# A minibinder for a VRR-NUC domain-containing protein

The target was a VRR-NUC domain-containing protein from Micrococcaceae.

Target sequence: MPKLPVESEEIVMRRITSHLQSHWPNALYHVDFGSGANLTKAQAGKQIMLNGRRGHPDIVIYEVRGSFAGLAIEVKRESERIYKRDGTPVTEHVGEQMKYLGEMAARGWYAVFGVGAPDCIQLIDDYLGGKLEPESDQD

Starting binder sequence: MSKKQYILASRLLGFPLSPEIRKQIREVVKGMSKRAVNRISPSEISRLGRLAQENPEKALRRLRRLAQ

In silico complex, binder last:
Amino acid sequence: MPKLPVESEEIVMRRITSHLQSHWPNALYHVDFGSGANLTKAQAGKQIMLNGRRGHPDIVIYEVRGSFAGLAIEVKRESERIYKRDGTPVTEHVGEQMKYLGEMAARGWYAVFGVGAPDCIQLIDDYLGGKLEPESDQD
Amino acid sequence: MSKKQYILASRLLGFPLSPEIRKQIREVVKGMSKRAVNRISPSEISRLGRLAQENPEKALRRLRRLAQ
């Protein structure tokens, strides 16, 4: 089997949003593609200045499920590492992303890394399908 | 670590945890069979993540129990 090239972040995001649009057409979401996508340098610079923080997750789904205020996903390609062998972030940038996810989690969001399009799609389906709540009331 | 182990660890290590707790989570997940990783339901992962924020030692104990 020939080796496939590593998928770009844009390709991964297209797969995820296509899934959202086809399987969850009524779900309200936003994709933040400002981390080096097709934004002009002026637009990217303005966005950074206005936000005041770095590390905002790539996908935010504005759908309440159970006790979660929403879903936030920082998308990583399968080729990307998140943590070093000692468990610390591989870069300062990844550390900023972890911190932002933690801030959202503290505010009631389910906020995690997603690793590749299949994982992110499964996350979305589990979340929107209500499978992430503790199921203790069924036991 | 397998791909599924890495995803599980990354899901749990995304929370703001101490370096010591992160290391222990990684070690537990590294020692799990792929079969054990696949048995952990989505609700258990979300519960572990919430628990790890409030009581990481308790989350570790629960993760170890699930790793059997």

All structures were computed, and every statement about binding is a prediction drawn from a modelled interface, not a measurement.

## The first loop and helix 4

Trial 1 made the substitution F15P in the loop after the binder's first helix, where Phe15 rested against target Ala105. Predicted binding was reduced, and the starting design remained the baseline. The variant could not be placed reliably on the target. Proline removes the aromatic ring and restricts the backbone, and either effect may have mattered.

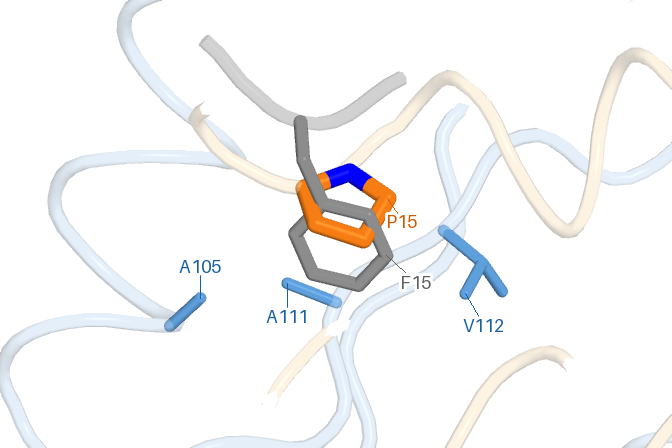
F15P near target Ala105, Ala111 and Val112, with the old side chain in gray, the new one in orange and target residues in blue. In every panel, a dashed line is a polar contact in that particular model; a bond that most other predictions lack is treated as absent in the text.

Trial 2 introduced R50A in helix 4, where the arginine hydrogen-bonded to target Ser67 and lay against Phe68. The modelled interaction got stronger, and Ala50 entered the baseline. The binder shifted, seating Ala50 against target Phe68 and Tyr110, while binder Ser43 and Ser46 gained hydrogen bonds to target Asp126 and Tyr110, respectively. A small side chain probably let the helix settle better against the aromatic pair.

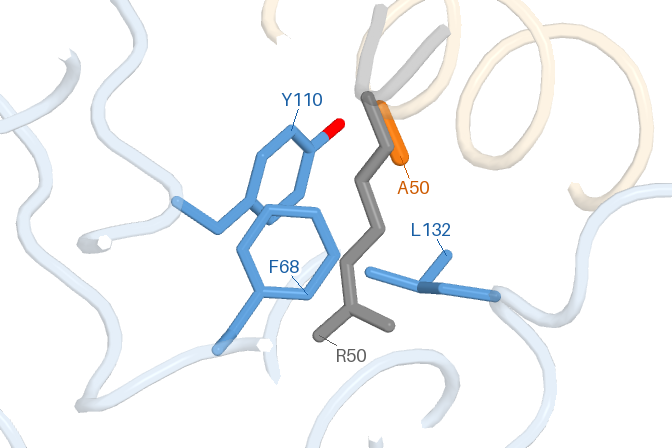
R50A beside target Phe68, Tyr110 and Leu132, with the two binders overlaid.

## The arginines of helices 2, 4 and 5

Trial 3 tested R62I/R65I in helix 5. Binder Arg62 touched target Glu135 and formed a salt bridge with Asp139, which binder Arg65 only grazed. The pair was predicted to diminish binding sharply and was dropped. No dependable pose emerged. Isoleucine cannot complement the target's acidic tail, so the loss of positive charge was a plausible cause.

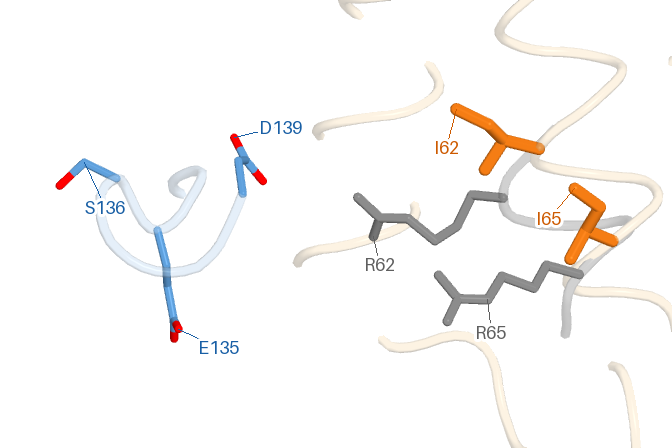
R62I/R65I with target Glu135, Ser136 and Asp139.

In trial 4, R22H/R26K replaced two helix 2 arginines that hydrogen-bonded to the target backbone, Arg22 at Gly87 and Arg26 at Asp86. Predicted binding was greatly reduced, and the baseline stood. The variant's placement was uncertain. Histidine has less reach than arginine and lysine fewer ways to donate hydrogen bonds, but their effects could not be separated.

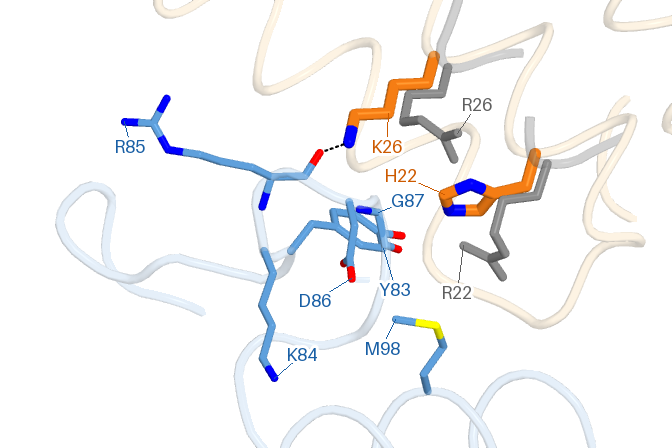
R22H/R26K along the target loop from Tyr83 to Gly87.

Trial 5 combined R47Q/R65M. Binder Arg47 lay on target Leu132 and formed a salt bridge with Glu135, while binder Arg65 had only its glancing contact. The variant was predicted to bind far worse and was discarded. It had no trustworthy pose to inspect. As in trial 3, removing positive charge near the acidic tail may have been responsible, though both trials also shared the loss of Arg65.

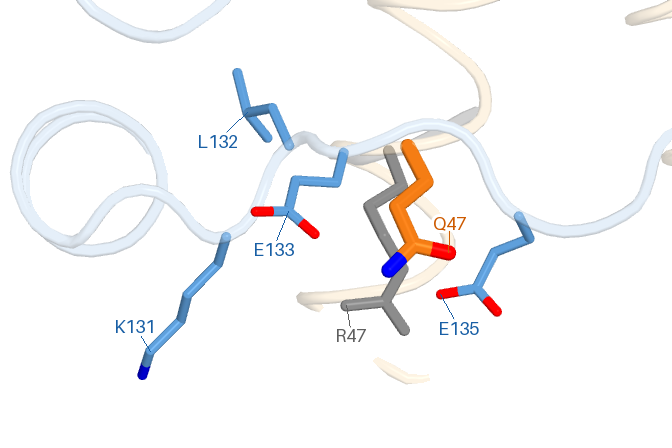
R47Q overlaid on the baseline pose, near target Leu132 and Glu135.

## The contact faces of helices 2 and 4

Trial 6 made R26F/S46N. Binder Arg26 bonded to the backbone of target Asp86, and binder Ser46 to target Tyr110 and Asp126. Predicted binding improved, and both substitutions were carried forward. Phe26 spread across target Tyr83, Arg85, Asp86 and Gly87, while Asn46 kept the serine's hydrogen bonds and also reached target Leu123. Added packing at either site could have accounted for the gain.

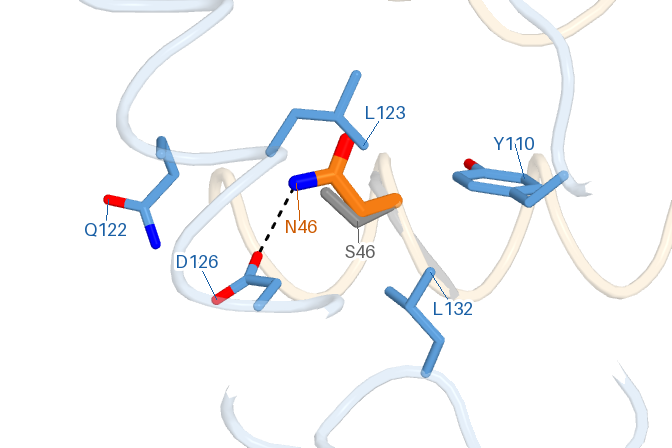
S46N among target Tyr110, Leu123 and Asp126.

Trial 7 applied K30N/N46S. Binder Lys30 hydrogen-bonded to the backbone of target Arg85, and binder Asn46 held the contacts just described. The modelled interaction got much weaker, so neither was kept. Asn30 made no lasting contact, and Ser46 retained its hydrogen bonds but lost target Leu123. Both shorter side chains apparently fell short of a former partner.

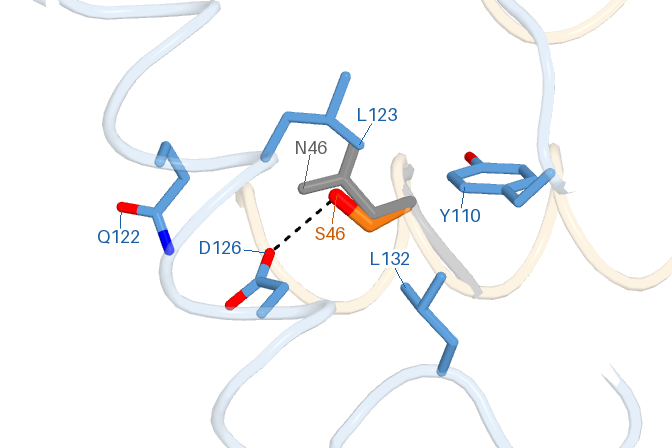
N46S with target Tyr110, Leu123 and Asp126.

Trial 8, N46S/A50R, restored two starting residues where binder Asn46 engaged target Tyr110, Leu123 and Asp126, and binder Ala50 met target Phe68 and Tyr110. This design was predicted to bind much worse and was set aside. Ser46 kept only its backbone bond to Tyr110. Arg50 stayed on Phe68 but left Tyr110 for target Leu132 and Pro134. Together with trial 2, this suggested that arginine's bulk hindered the seating of helix 4.

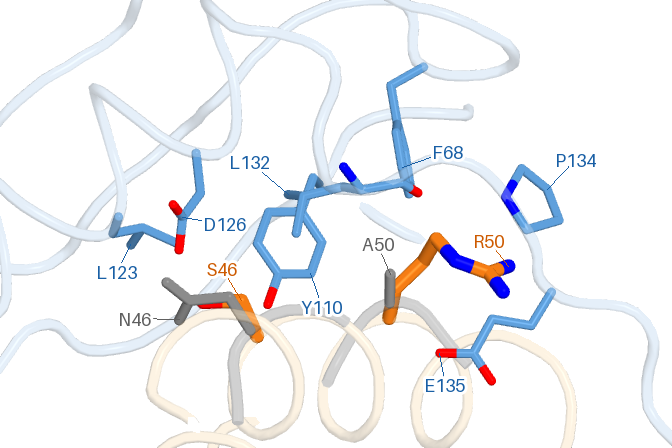
N46S/A50R near target Phe68, Tyr110, Asp126 and Pro134.

Trial 9 placed G49L in helix 4, where the glycine lightly brushed target Tyr110. Predicted binding was reduced, and Gly49 stayed. Leucine made only marginal contact with target Tyr110 and Val112, while farther away binder Tyr6 lost its packing on target Ile82 and Tyr83. The extra bulk seemed to rearrange the interface for little local return.

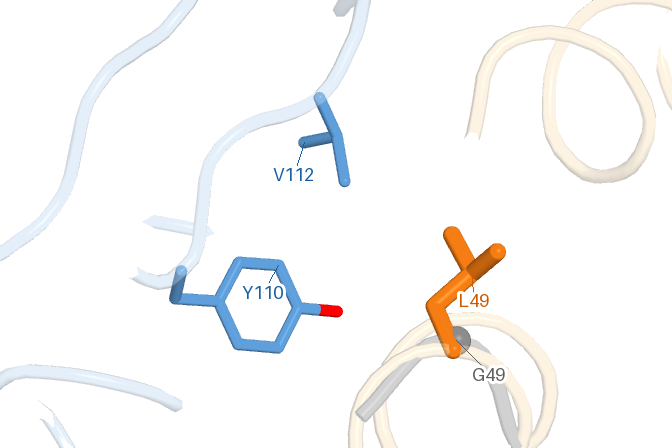
G49L opposite target Tyr110 and Val112.

In trial 10, F26Y added a hydroxyl to the binder ring that covered target Tyr83 and Arg85 through Gly87. The modelled interaction got weaker, leaving Phe26 in the baseline. Tyr26 kept the other loop contacts but lost Tyr83, perhaps because the more polar ring sat differently.

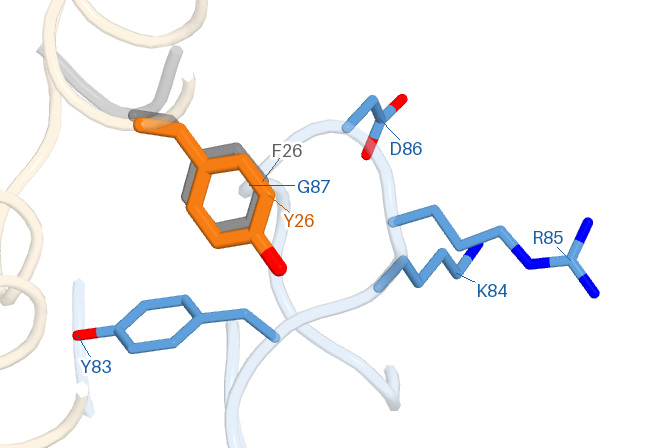
F26Y beside target Tyr83, Arg85, Asp86 and Gly87.

Trial 11 tried G49I at the binder glycine that skimmed target Tyr110. It was predicted to diminish binding and was not retained. Ile49 did pack against Tyr110, but binder Tyr6, Ile7 and Arg11 lost packing on target Tyr83, Asp119 and Val112, respectively. As with leucine, bulk here appeared to come at the expense of helix 1.

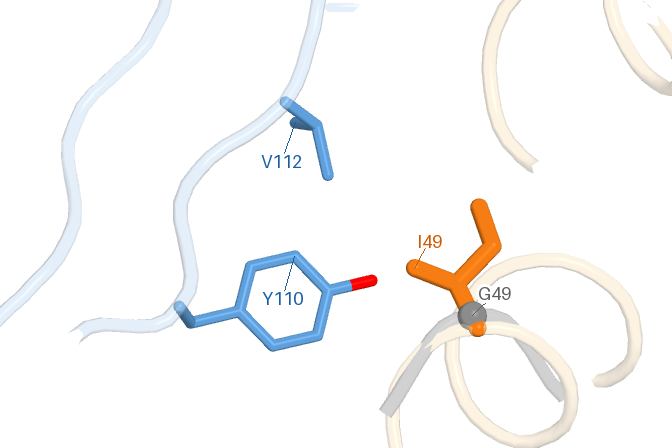
G49I opposite target Tyr110 and Val112.

## The first loop and its surroundings

Trial 12 paired P16W/Q53T. Binder Pro16 touched target Gly102, while binder Gln53 lay on target Tyr110 and bonded to the backbone of Ala111. Predicted binding was essentially unchanged, and the baseline was kept. Trp16 covered target Gly102 and Ala105, whereas Thr53 exchanged the glutamine's contacts for target Phe68. Gains and losses may have cancelled.

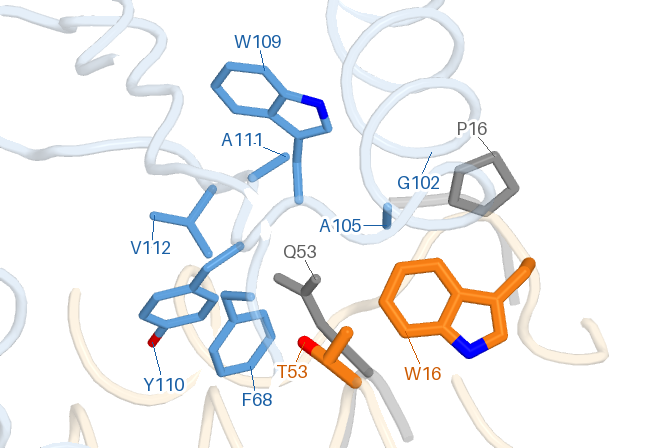
P16W/Q53T with target Phe68, Gly102, Ala105 and Tyr110.

Trial 13 introduced L13Y/P16V, where binder Leu13 leaned on target Tyr83 and binder Pro16 on target Gly102. The combination was predicted to boost binding and became the baseline. Tyr13 kept Tyr83, extended to target Gly87 and Met98, and hydrogen-bonded to the Gly87 backbone. Val16 had no persistent partner. The contacts pointed to the tyrosine, although replacing proline could also have relaxed the loop.

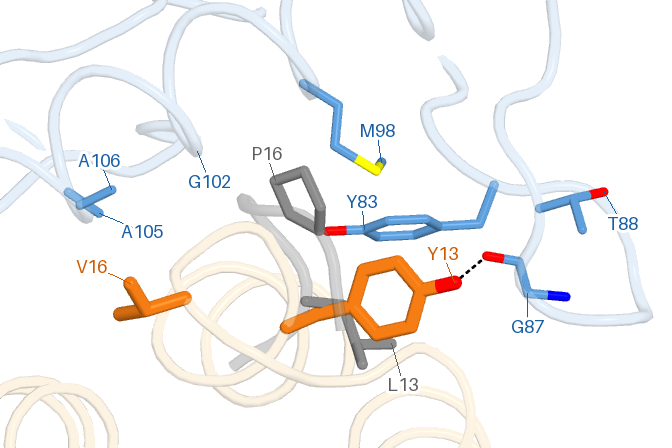
L13Y/P16V near target Tyr83, Gly87, Met98 and Gly102.

Trial 14 made A9S/Y13Q/F15P. Binder Ala9 grazed target Tyr83, binder Tyr13 spanned target Tyr83, Gly87 and Met98, and binder Phe15 now lay on target Ala111 and Val112. The modelled interaction got stronger, and all three joined the baseline. Ser9 made no stable contact, Gln13 packed against Tyr83 with a backbone hydrogen bond, and Pro15 met target Met98 and Leu101. F15P alone had been unfavorable in trial 1, so proline's fit probably depended on the substitutions around it.

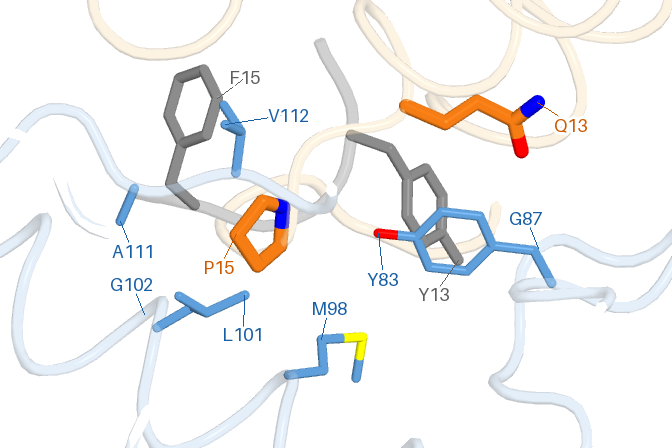
Y13Q/F15P with target Tyr83, Met98, Leu101 and Val112.

Trial 15 tested Q13D/K58E. Binder Gln13 engaged target Tyr83, whereas Lys58 in helix 5 had no regular partner. Predicted binding was reduced, and both were rejected. Asp13 still touched and hydrogen-bonded to Tyr83, and Glu58 remained free, so local contacts explained little. Added negative charge may have suited this acid-rich target surface poorly.

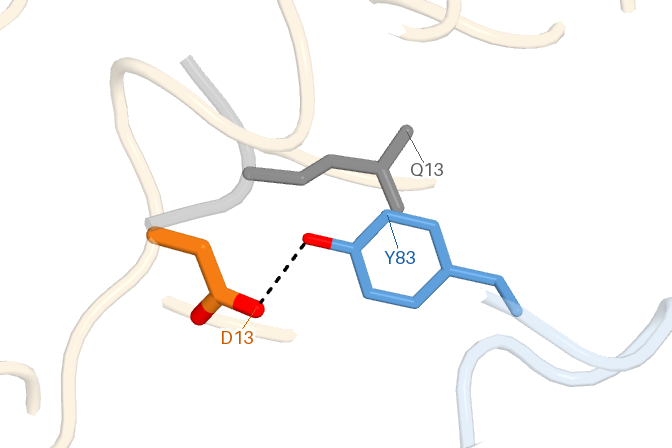
Q13D beside target Tyr83.

In trial 16, V16L/R47F altered binder Val16, which brushed target Gly102 and Ala105, and binder Arg47, which now rested on target Lys131 and Leu132. The variant was predicted to bind worse, and the baseline held. Leu16 packed on target Gly102, Ala105 and Ala106, but Phe47 kept only Leu132. Losing the arginine's reach or charge may have outweighed the fuller loop packing.

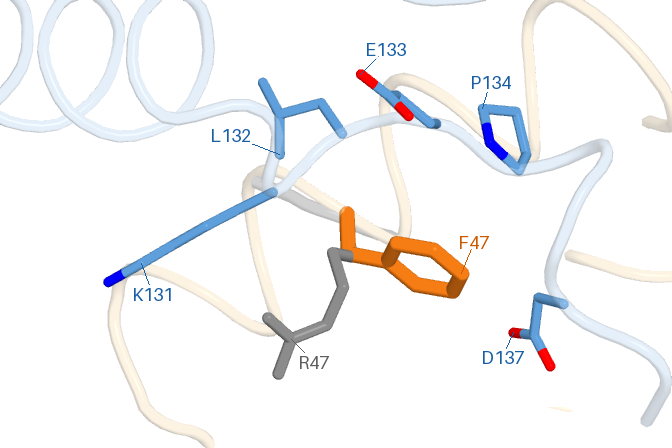
R47F near target Lys131, Leu132 and Pro134.

## The helices facing the target's strand and loop

Trial 17 introduced R11W/F26W. Binder Arg11 formed a salt bridge with target Asp119, bonded to the Phe113 backbone and packed on Leu123; binder Phe26 touched target Arg85. Predicted binding was severely reduced, and neither was adopted. No reliable pose was found. Tryptophan cannot reproduce Arg11's polar network, a likely cause, though the larger ring at position 26 may have contributed.

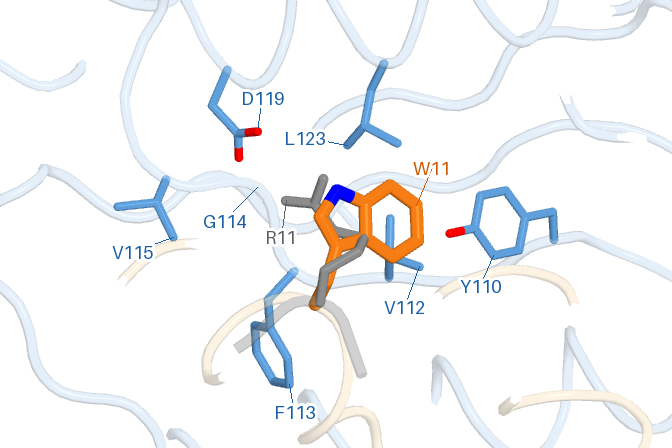
R11W overlaid on the baseline pose, among target Phe113, Asp119 and Leu123.

Trial 18 combined Q13I/K23E/G49E at binder residues that touched target Tyr83, Asp86 and, faintly, Tyr110, respectively. The modelled interaction got far weaker, and the baseline remained. Ile13 preserved the Tyr83 contacts, Glu23 lost Asp86, and Glu49 pressed against target Tyr110 and Val112. Repulsion from Asp86 and a charge on a largely nonpolar patch were both plausible penalties.

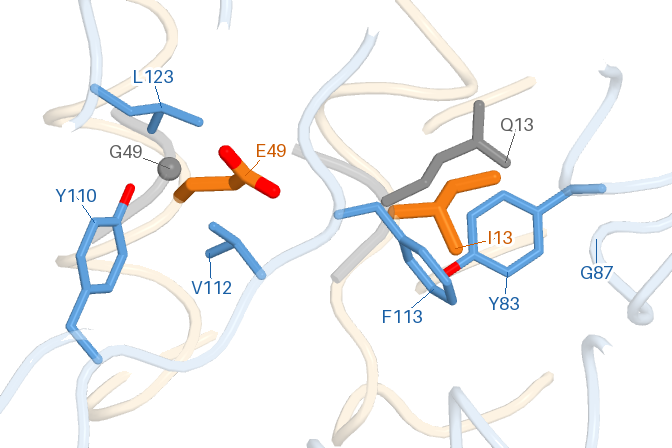
Q13I/G49E with target Tyr83, Tyr110 and Val112.

## The interface as a whole

The best design came from trial 14. It carried A9S/L13Q/F15P/P16V/R26F/S46N/R50A and was predicted to bind far better than the start, with a confidently modelled interface.

Final binder sequence: MSKKQYILSSRLQGPVLSPEIRKQIFEVVKGMSKRAVNRISPSEINRLGALAQENPEKALRRLRRLAQ

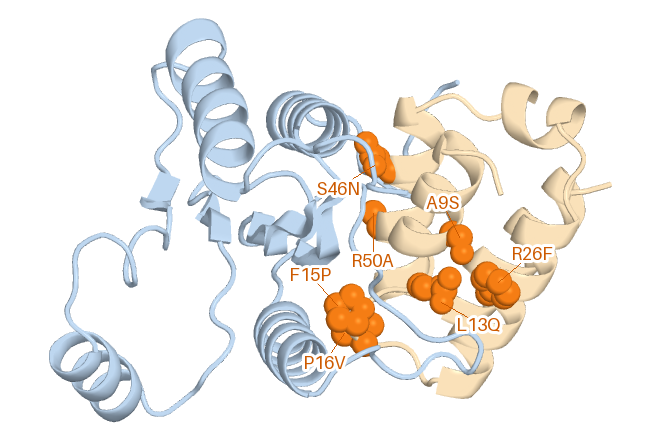
The final complex, with the target in pale blue, the binder in pale orange and side chains that differ from the start as orange spheres.

On helix 4, the predictions favored small residues facing the target's aromatic patch: alanine at position 50 against Phe68 and Tyr110, the only gain isolated by a single substitution, and glycine at 49. Nearby, they favored designs with Asn46, which reached both target Leu123 and Asp126. On helix 1, Arg11 appeared to anchor the binder to target Asp119 and the Phe113 backbone.

Around the target loop from Tyr83 to Gly87, the preferred design kept Arg22 for backbone hydrogen bonding and used phenylalanine at 26, which outperformed tyrosine. Binder Gln13 against target Tyr83 and binder Pro15 against target Met98 and Leu101 were favored as parts of a jointly altered loop.

The predictions argued against bulk at binder position 49, arginine at 50, and proline at 15 in the otherwise unaltered starting design. They also disfavored combinations that added acidic residues or removed binder Arg11, Arg22, Lys30, Arg47, Arg62 or Arg65, although none of those changes was tested alone.